Student: How does an antibody grip a site where greasy side chains lie among lysines, arginines and exposed backbone? The target is an N-terminal domain-containing protein from the Patescibacteria group: MESIKSIIRSNYTGSQVTKQAVAEELERRYGKEEAAKYDPYTNCLTFKQWLANKFRVRKGEKSIQSITFVESKDENGEVIATFPRKIHLFYYLQVEPISN

The starting Fv is: VH: QVQLVESGGGVVRPGRSLRLSCAASGFTFSKYDMNWVRQAPGKGLEWVAYILNNGDISYYRDSVKGRFTISRDDSKNTLYLQMNSLRTEDTAVYYCAREYEVVSKYGNDNIGLGVWGLGTTVTVSS VL: DIVMTQSPLSLSVTPGEPASISCRSSQSDNDFDAYTDADWYLQKPGHSPQLLIYLNSIRFSGVPDRFSGSGSGTEYTLKISRVEAEDVGVYYCMQDTGEEYTFGQGTKLEIK

In silico complex, binder last:
């Protein structure tokens, strides 16, 4: 997966708590050695983020659930509230390159 | 003001082709994923296709896959739908729709169809 | 294929009274492409659809606070606390599964 790392971009700004929760789920699924490779900036992304990097999630894969916060804005673009959102992540072992 | 305007609809026979256009204004077109949604007469909404704002990656509903091609020209702020091998069941009003951008800890994401055009009518009949 | 099933398909409401529309996804929380987010749209007679609620419960800009959304997993609900004449139209839920979007069949709301 060296090539996937070289082209992946993520705007992850999450907390240490969220990162820990994902790492624990990866350890449960793939073991400690694999989970140590987890990098929220490059190898565990949302479905749309994988697509934007020219990868698709393989059929039958299960997401890794996490929590983020979403900003609600008024008609002028001003932030008026922040809401928790359950978000679905996929580890790089769950994706494949999109054929051209 | 944010606006989407569809054009290119018409009446054609089965097996023919049409190309729909959607002219966008009032926002940075290249930042948004774009969609086509259709509505057959007297029926509900049906998603047709979307195209990402990055790398021209697109997805289609199964019934149009291989016949329809969604594309975009960011330099012209225009979304396209090339419809080939048209069938009577493709008869519908076709809407252009822009996803709504949401900012989160995982970066920006396009969620929901926050801006819609007025639609253009495609009629496929013999 | 994922199916979004709306209930009821038709609703007649006295002005000022509440209304509730439900939507159920055939997608499991654990399937690939599993998103638990739903949107709600209103199509007023003779108009294009408009976004009301996204991410299950967040009102889109300009939507009155009498509209609220809730739900998780495979069940989603749109509520109107006091129906007004301008609320007439067809309501659609929609689920984003990552690869495709799927609309419910619609719920027509009329004034009694």
């Amino acid at each position: 997966m060296e090539s996937i790392k070289s082209i992946i971009r993520s705007n992850y700004t999450g907390s240490q708590v969220t990162k820990q929760a994902v790492a624990e789920e990866l350890e449960r699924r793939y073991g400690k050695e694999e989970a140590a490779k987890y990098d929220p900036y490059t190898n565990c992304l949302t479905f749309k983020q994988w697509l934007a990097n020219k990868f698709r999630v393989r059929k039958g894969e299960k997401s890794i659930q996490s929590i983020t916060f979403v900003e609600s804005k008024d008609e002028n673009g001003e932030v008026i509230a922040t809401f928790p959102r359950k978000i679905h992540l996929f580890y790089y072992l769950q994706v494949e390159p999109i054929s051209n | 003001q944010v606006q989407l305007v569809e054009s290119g609809g018409g009446v054609v026979r089965p097996g023919r082709s049409l190309r729909l256009s959607c002219a966008a204004s009032g926002f940075t077109f290249s930042k948004y994923d774009m969609n086509w949604v259709r509505q057959a007469p007297g029926k509900g909404l049906e998603w047709v296709a979307y195209i990402l704002n990055n790398g021209d990656i697109s997805y289609y509903r199964d019934s149009v896959k291989g016949r329809f091609t969604i594309s975009r020209d960011d330099s012209k702020n225009t979304l396209y739908l090339q419809m080939n091998s048209l069938r009577t069941e493709d008869t519908a009003v076709y809407y252009c729709a822009r996803e709504y951008e949401v900012v989160s800890k995982y970066g920006n994401d396009n969620i929901g169809l926050g801006v819609w055009g007025l639609g253009t009518t495609v009629t496929v009949s013999s | 294929d994922i199916v979004m099933t709306q209930s009821p398909l038709s609703l007649s409401v006295t002005p000022g009274e509440p209304a509730s529309i439900s939507c159920r996804s055939s997608q499991s929380d654990n399937d690939f492409d599993a998103y638990t987010d739903a949107d709600w749209y209103l199509q007023k007679p003779g108009h294009s659809p408009q976004l009301l609620i996204y991410l299950n419960s967040i009102r889109f800009s300009g939507v009155p606070d009498r509209f609220s959304g809730s739900g998780s997993g495979t069940e989603y609900t749109l509520k109107i606390s006091r129906v007004e004449a301008e609320d007439v139209g067809v309501y659609y839920c929609m689920q984003d599964t990552g690869e495709e979007y799927t609309f419910g069949q619609g719920t027509k709301l009329e004034i009694k």

Tutor: It has to cover the nonpolar patches while giving the polar groups partners. Every structure and outcome here is computed, with no assay behind it. Binder residues carry HC or LC, for heavy or light chain, and unprefixed residues are the target's. Numbering is sequential along each chain.

Student: I'm worried that phenylalanine in place of HC Tyr59, glutamine in place of HC Tyr106 and aspartate in place of LC Asn30 might wreck binding. Should I be?

Tutor: No, predicted binding improves, and this becomes the working design. HC Gln106 still lies against Ile87 and Leu89, and its amide adds a hydrogen bond to Gln49. That may help, though the changes aren't separated. HC Phe59 still covers Leu51, and LC Asp30 is peripheral.

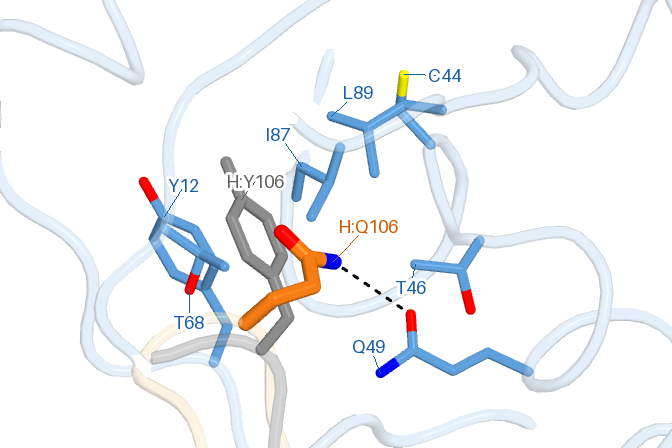
Glutamine (orange) in place of HC Tyr106 (gray), with target Gln49, Ile87 and Leu89 (blue). Here and below, any dashes link polar atoms that lie close in one sampled model; the description keeps to bonds found in a majority of the models.

Student: Is affinity gained or lost with arginine in place of HC Leu52, tyrosine in place of HC Gln106, lysine in place of LC Asp31 and tryptophan in place of LC Glu99?

Tutor: Much predicted affinity is lost. Charge is a likely cause: HC Arg52 approaches the positive Lys54, and LC Trp99 gives up a salt bridge to Arg56.

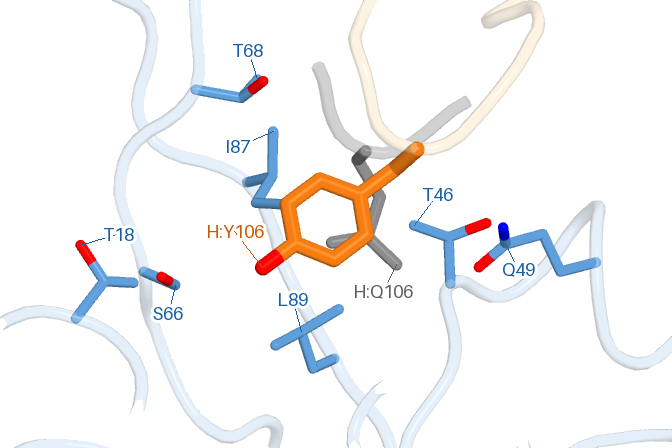
Tyrosine in place of HC Gln106, with Thr46, Gln49 and Ile87.

Student: Is binding tighter or looser with glycine in place of HC Gln106, proline in place of LC Asp31 and glutamine in place of LC Ile58?

Tutor: Looser, as modelled. Without a side chain, HC Gly106 abandons Gln49, Ile87 and Leu89. LC Gln58 loses Val70, while LC Pro31 only grazes the target.

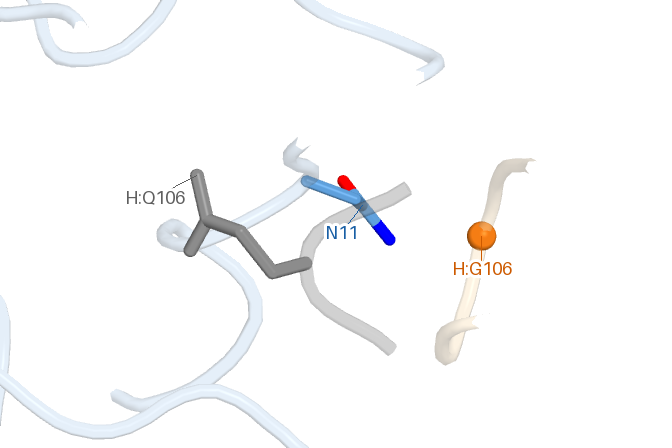
Glycine in place of HC Gln106, near Asn11, with the old binder overlaid on the new pose.

Student: Give me a verdict on isoleucine in place of HC Val103, arginine in place of HC Lys105, asparagine in place of LC Asp30 and glutamine in place of LC Ile58.

Tutor: Improvement, by prediction, so all four carry forward. HC Ile103 keeps its backbone bond to Glu71, and HC Asp109 regains a salt bridge to Arg85. Yet HC Arg105 lets go of Thr13 and Gly14, so the contacts don't clearly explain the gain.

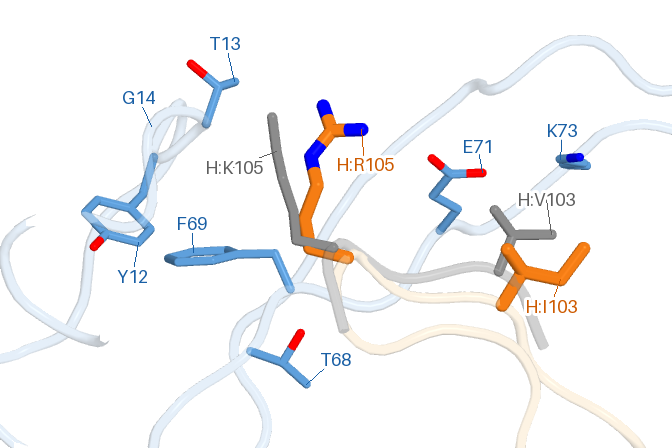
Arginine in place of HC Lys105 and isoleucine in place of HC Val103, with Thr13, Phe69 and Glu71.

Student: Do valine in place of HC Ile57, glycine in place of HC Gln106 and arginine in place of HC Gly107 leave binding unchanged?

Tutor: No, computed binding drops sharply. HC Arg107 reaches Gln49, but that apparently cannot repay the packing lost on Leu51 and Ile98 with HC Val57, and on Ile87 and Leu89 with HC Gly106.

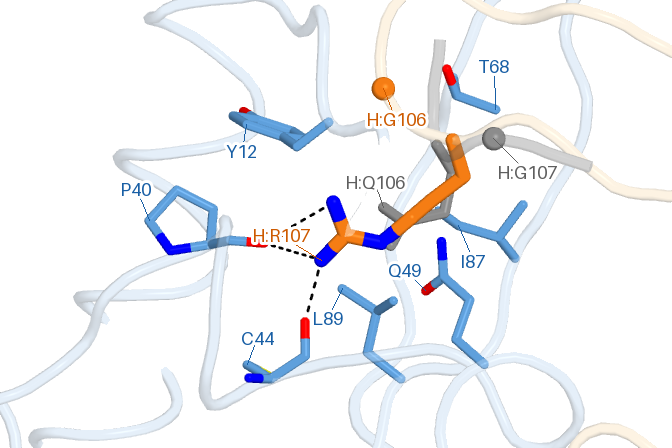
Glycine in place of HC Gln106 and arginine in place of HC Gly107, with Gln49, Ile87 and Leu89.

Student: What would you anticipate from glutamate in place of HC Leu52, leucine in place of HC Ile103 and arginine in place of LC Tyr35?

Tutor: A predicted decline. HC Glu52 trades packing on Leu51 for a salt bridge to Lys54, and HC Leu103 keeps the same contacts. LC Arg35 loses the ring's contact with Phe47 and probably repels Arg85.

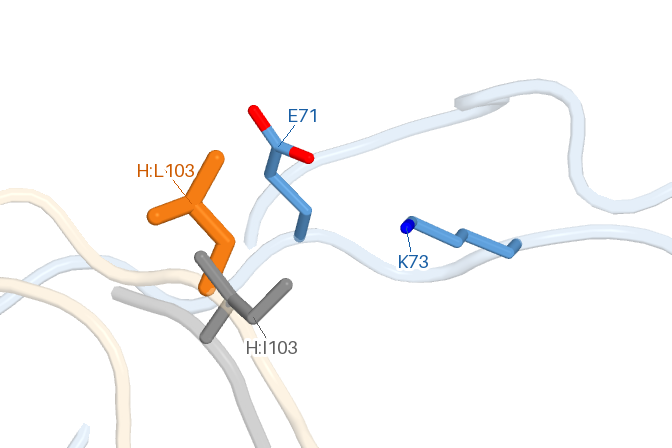
Leucine in place of HC Ile103, with Glu71 and Lys73.

Student: Should I worry about serine in place of HC Gln106, glutamine in place of HC Asp109 and asparagine in place of LC Asp33?

Tutor: Yes, binding is predicted to worsen greatly. HC Ser106 seems too short for Ile87 and Leu89. HC Gln109 offers Arg85 only a neutral hydrogen bond, and LC Asn33 drops the bonds to Ser63 and His88.

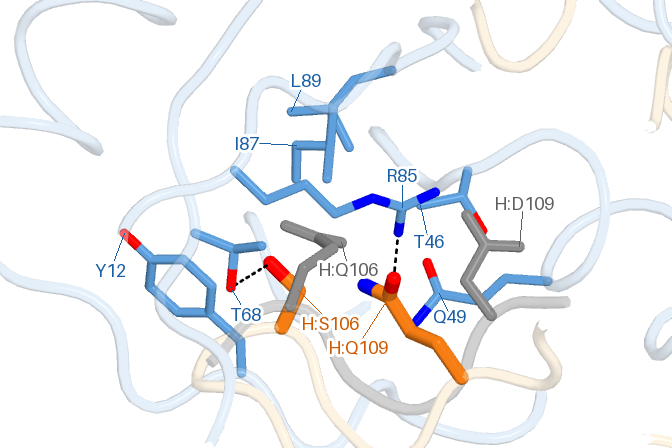
Serine in place of HC Gln106 and glutamine in place of HC Asp109, with Thr68, Arg85 and Ile87.

Student: Does a variant with proline in place of HC Ile103 and phenylalanine in place of HC Gln106 gain or lose affinity?

Tutor: It is expected to lose a great deal. Proline has no backbone NH to donate, which plausibly explains the broken pairing with Glu71. HC Phe106 keeps the packing, but its ring cannot replace the amide's bond to Gln49.

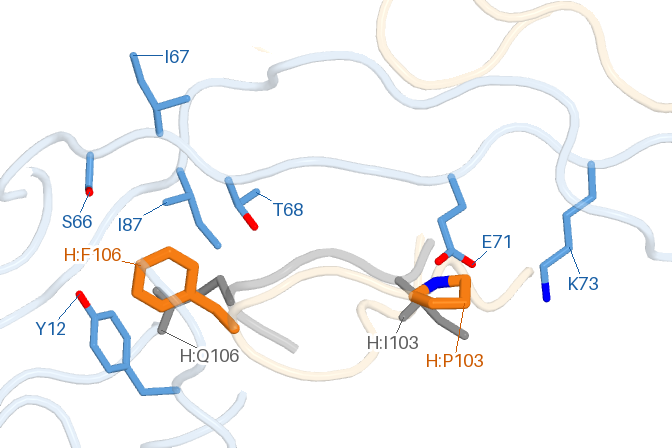
Phenylalanine in place of HC Gln106 and proline in place of HC Ile103, with Thr68, Glu71 and Ile87.

Student: Is binding tighter or looser with isoleucine in place of HC Ser104, arginine in place of HC Gly107 and tyrosine in place of LC Phe32?

Tutor: Tighter in the prediction, giving a new working design. HC Ile104 rests on the nonpolar Val70 and Ile87, HC Arg107 bonds to the Tyr41 backbone, and LC Tyr32 adds contact with Lys59. The pose also shifts, and HC Arg98 pairs with Glu75, so no single change earns the credit.

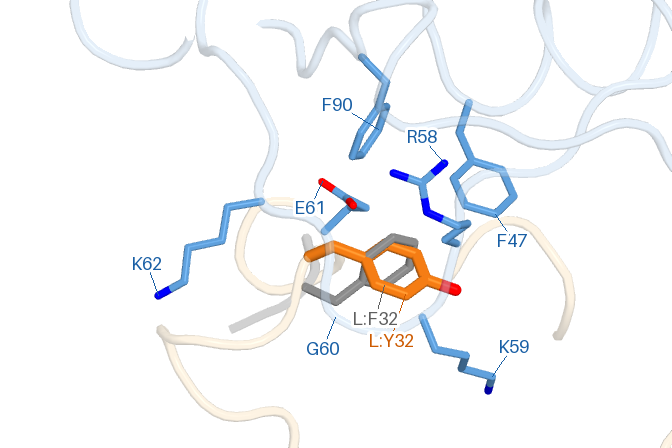
Tyrosine in place of LC Phe32, with Phe47, Lys59 and Phe90.

Student: Is binding unchanged by lysine in place of both HC Tyr50 and HC Phe59, lysine in place of HC Arg105 and asparagine in place of LC Tyr54?

Tutor: No, modelled binding falls steeply. HC Lys50 puts a like charge beside Lys48, where a ring had rested. HC Lys105 loses the bond to Tyr38, and LC Asn54 leaves Phe83.

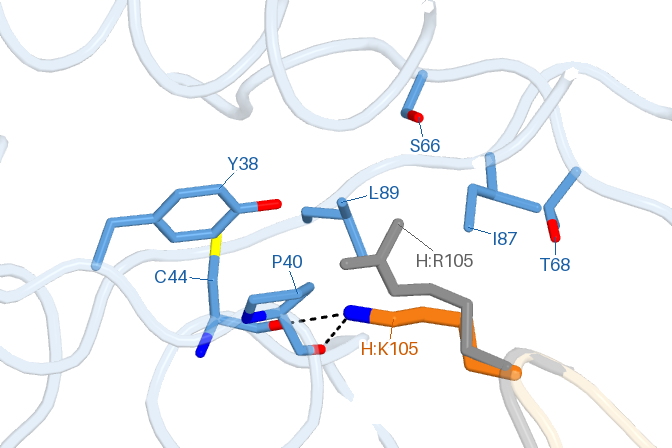
Lysine in place of HC Arg105, with Tyr38, Pro40 and Cys44.

Student: Sum up histidine in place of both HC Val102 and HC Ile103, with glutamate in place of both LC Ser57 and LC Gln58.

Tutor: Decline, predicted to be large. Acids might seem suited to Arg85, but neither glutamate pairs with it, and both earlier hydrogen bonds to it vanish. The histidines stay on Val70 and Glu71, while the pose shifts and the Glu75 contacts go.

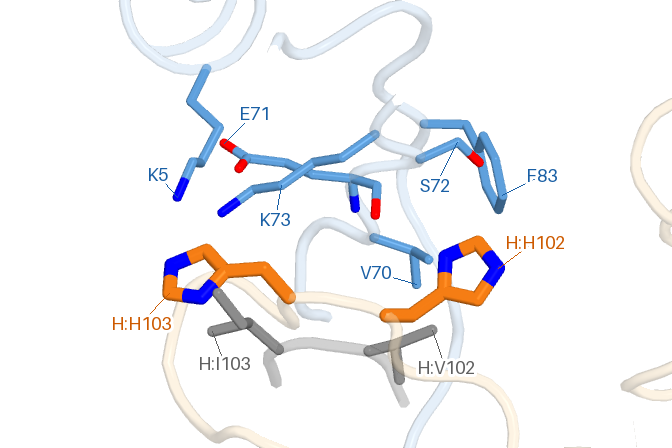
Histidine in place of HC Val102 and HC Ile103, with Val70, Glu71 and Ser72.

Student: What would you expect from histidine in place of HC Val102 and tyrosine in place of HC Arg105?

Tutor: A computed decline. HC His102 bonds to Ser72 but leaves Val70, and HC Tyr105 keeps Tyr38 but loses the bond to the Pro40 backbone. Polar contacts gained elsewhere apparently don't offset thinner packing on Val70 and Phe83.

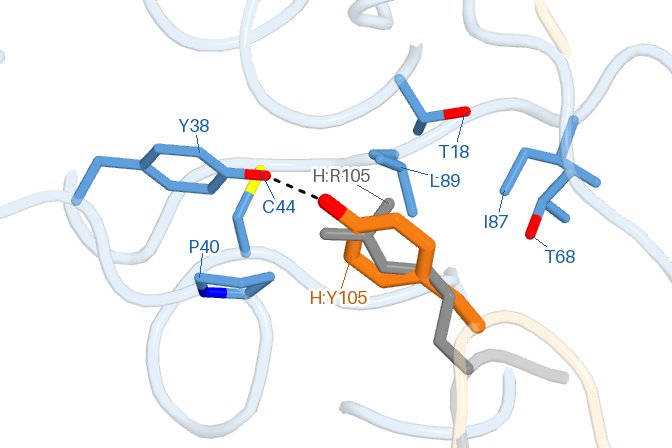
Tyrosine in place of HC Arg105, with Tyr38, Pro40 and Leu89.

Student: Might valine in place of both HC Gln106 and LC Asp33, with tyrosine in place of LC Gln58, wreck binding?

Tutor: Yes, it is predicted to be much weaker. LC Val33 finds Glu61 and Phe90, but HC Val106 leaves Tyr41 and LC Tyr58 forfeits the hydrogen bond to Arg85. The salt bridge to Glu75 also breaks.

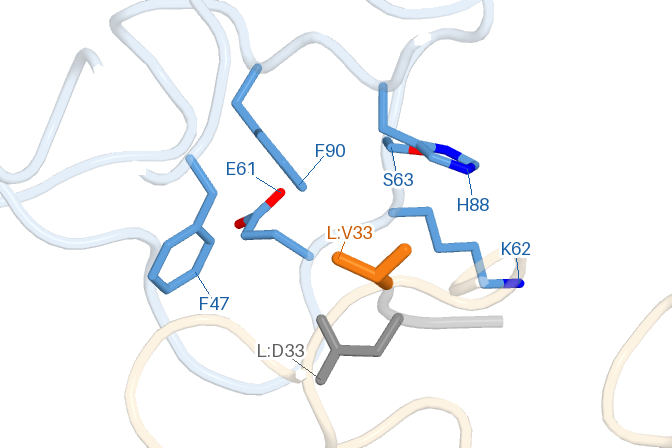
Valine in place of LC Asp33, with Glu61 and Phe90.

Student: Is affinity gained or lost with methionine in place of HC Phe59, serine in place of LC Asn30 and lysine in place of LC Glu99?

Tutor: The predicted loss is heavy. LC Lys99 reverses the charge that paired with Arg56, echoing the bridge lost with tryptophan there. HC Met59 hardly reaches Leu51, and LC Ser30 remains peripheral.

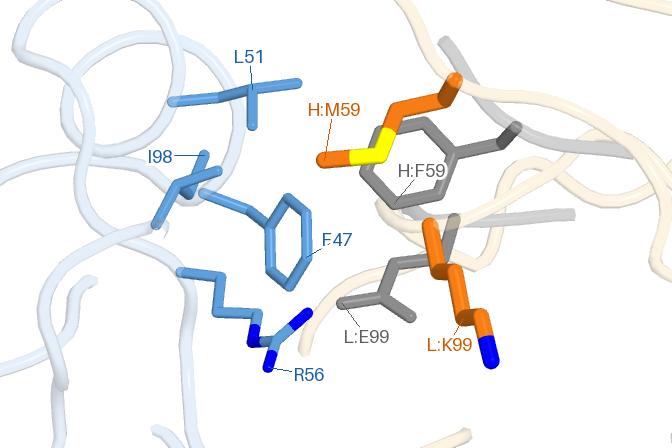
Lysine in place of LC Glu99 and methionine in place of HC Phe59, with Phe47, Leu51 and Arg56.

Student: Is binding tighter or looser with tyrosine in place of HC Phe59, glycine in place of HC Arg107 and asparagine in place of LC Gln58?

Tutor: Far looser, as modelled. HC Gly107 surrenders Tyr41 and Leu45, and the shorter LC Asn58 misses Arg85. HC Tyr59 still covers Leu51, making the other two likelier causes.

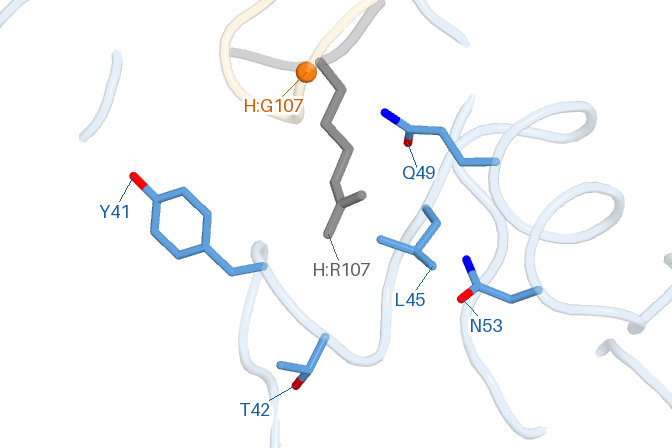
Glycine in place of HC Arg107, with Tyr41, Leu45 and Gln49.

Student: What follows from tyrosine in place of HC Asn53 and histidine in place of HC Tyr100?

Tutor: Improvement, by prediction, and both are kept. HC Tyr53 settles on Ala52, where asparagine had no lasting contact. HC His100 hydrogen-bonds to Ser72 instead of the Lys73 backbone, which now pairs with HC Glu101. Either change could be responsible.

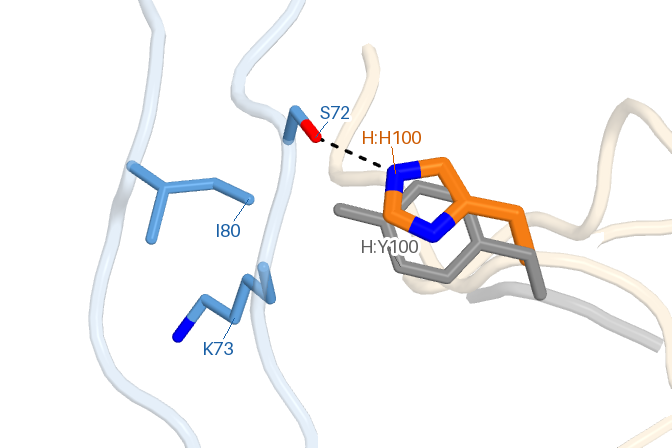
Histidine in place of HC Tyr100, with Ser72 and Lys73.

Student: Which design comes out best?

Tutor: The one from that step, which has a confidently modelled interface and is predicted to bind far better than the start: VH: QVQLVESGGGVVRPGRSLRLSCAASGFTFSKYDMNWVRQAPGKGLEWVAYILYNGDISFYRDSVKGRFTISRDDSKNTLYLQMNSLRTEDTAVYYCAREHEVIIRQRNDNIGLGVWGLGTTVTVSS VL: DIVMTQSPLSLSVTPGEPASISCRSSQSDNDYDAYTDADWYLQKPGHSPQLLIYLNSQRFSGVPDRFSGSGSGTEYTLKISRVEAEDVGVYYCMQDTGEEYTFGQGTKLEIK

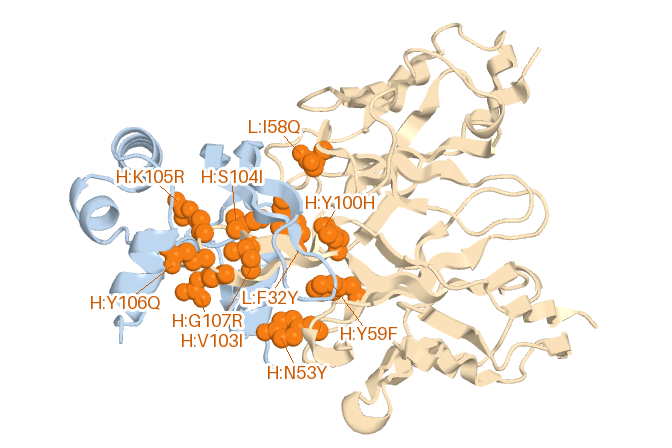
The final complex, with the target pale blue, the binder pale orange and side chains differing from the start as orange spheres.

Student: So what does this target want from a binder?

Tutor: The predictions favor a third HC loop that pairs its backbone with Glu71 and Lys73, covers Val70 and Ile87 with the nonpolar HC Val102 and HC Ile104, and reaches target backbone with HC Arg105 and HC Arg107. Around it, they favor hydrophobic side chains on Leu51 and Ala52, and LC rings on Phe47 and Phe83.

Charged residues want well-placed partners: HC Asp33 and HC Glu99 for Lys48, LC Glu99 for Arg56, HC Arg98 for Glu75, and the neutral LC Ser57 and LC Gln58 for Arg85.

Since the changes come in groups, the warnings are inferences. The predictions disfavor positive charges beside Lys48, Lys54, Arg56 or Arg85, proline at HC 103, histidine at HC 102, and small side chains in place of HC Gln106.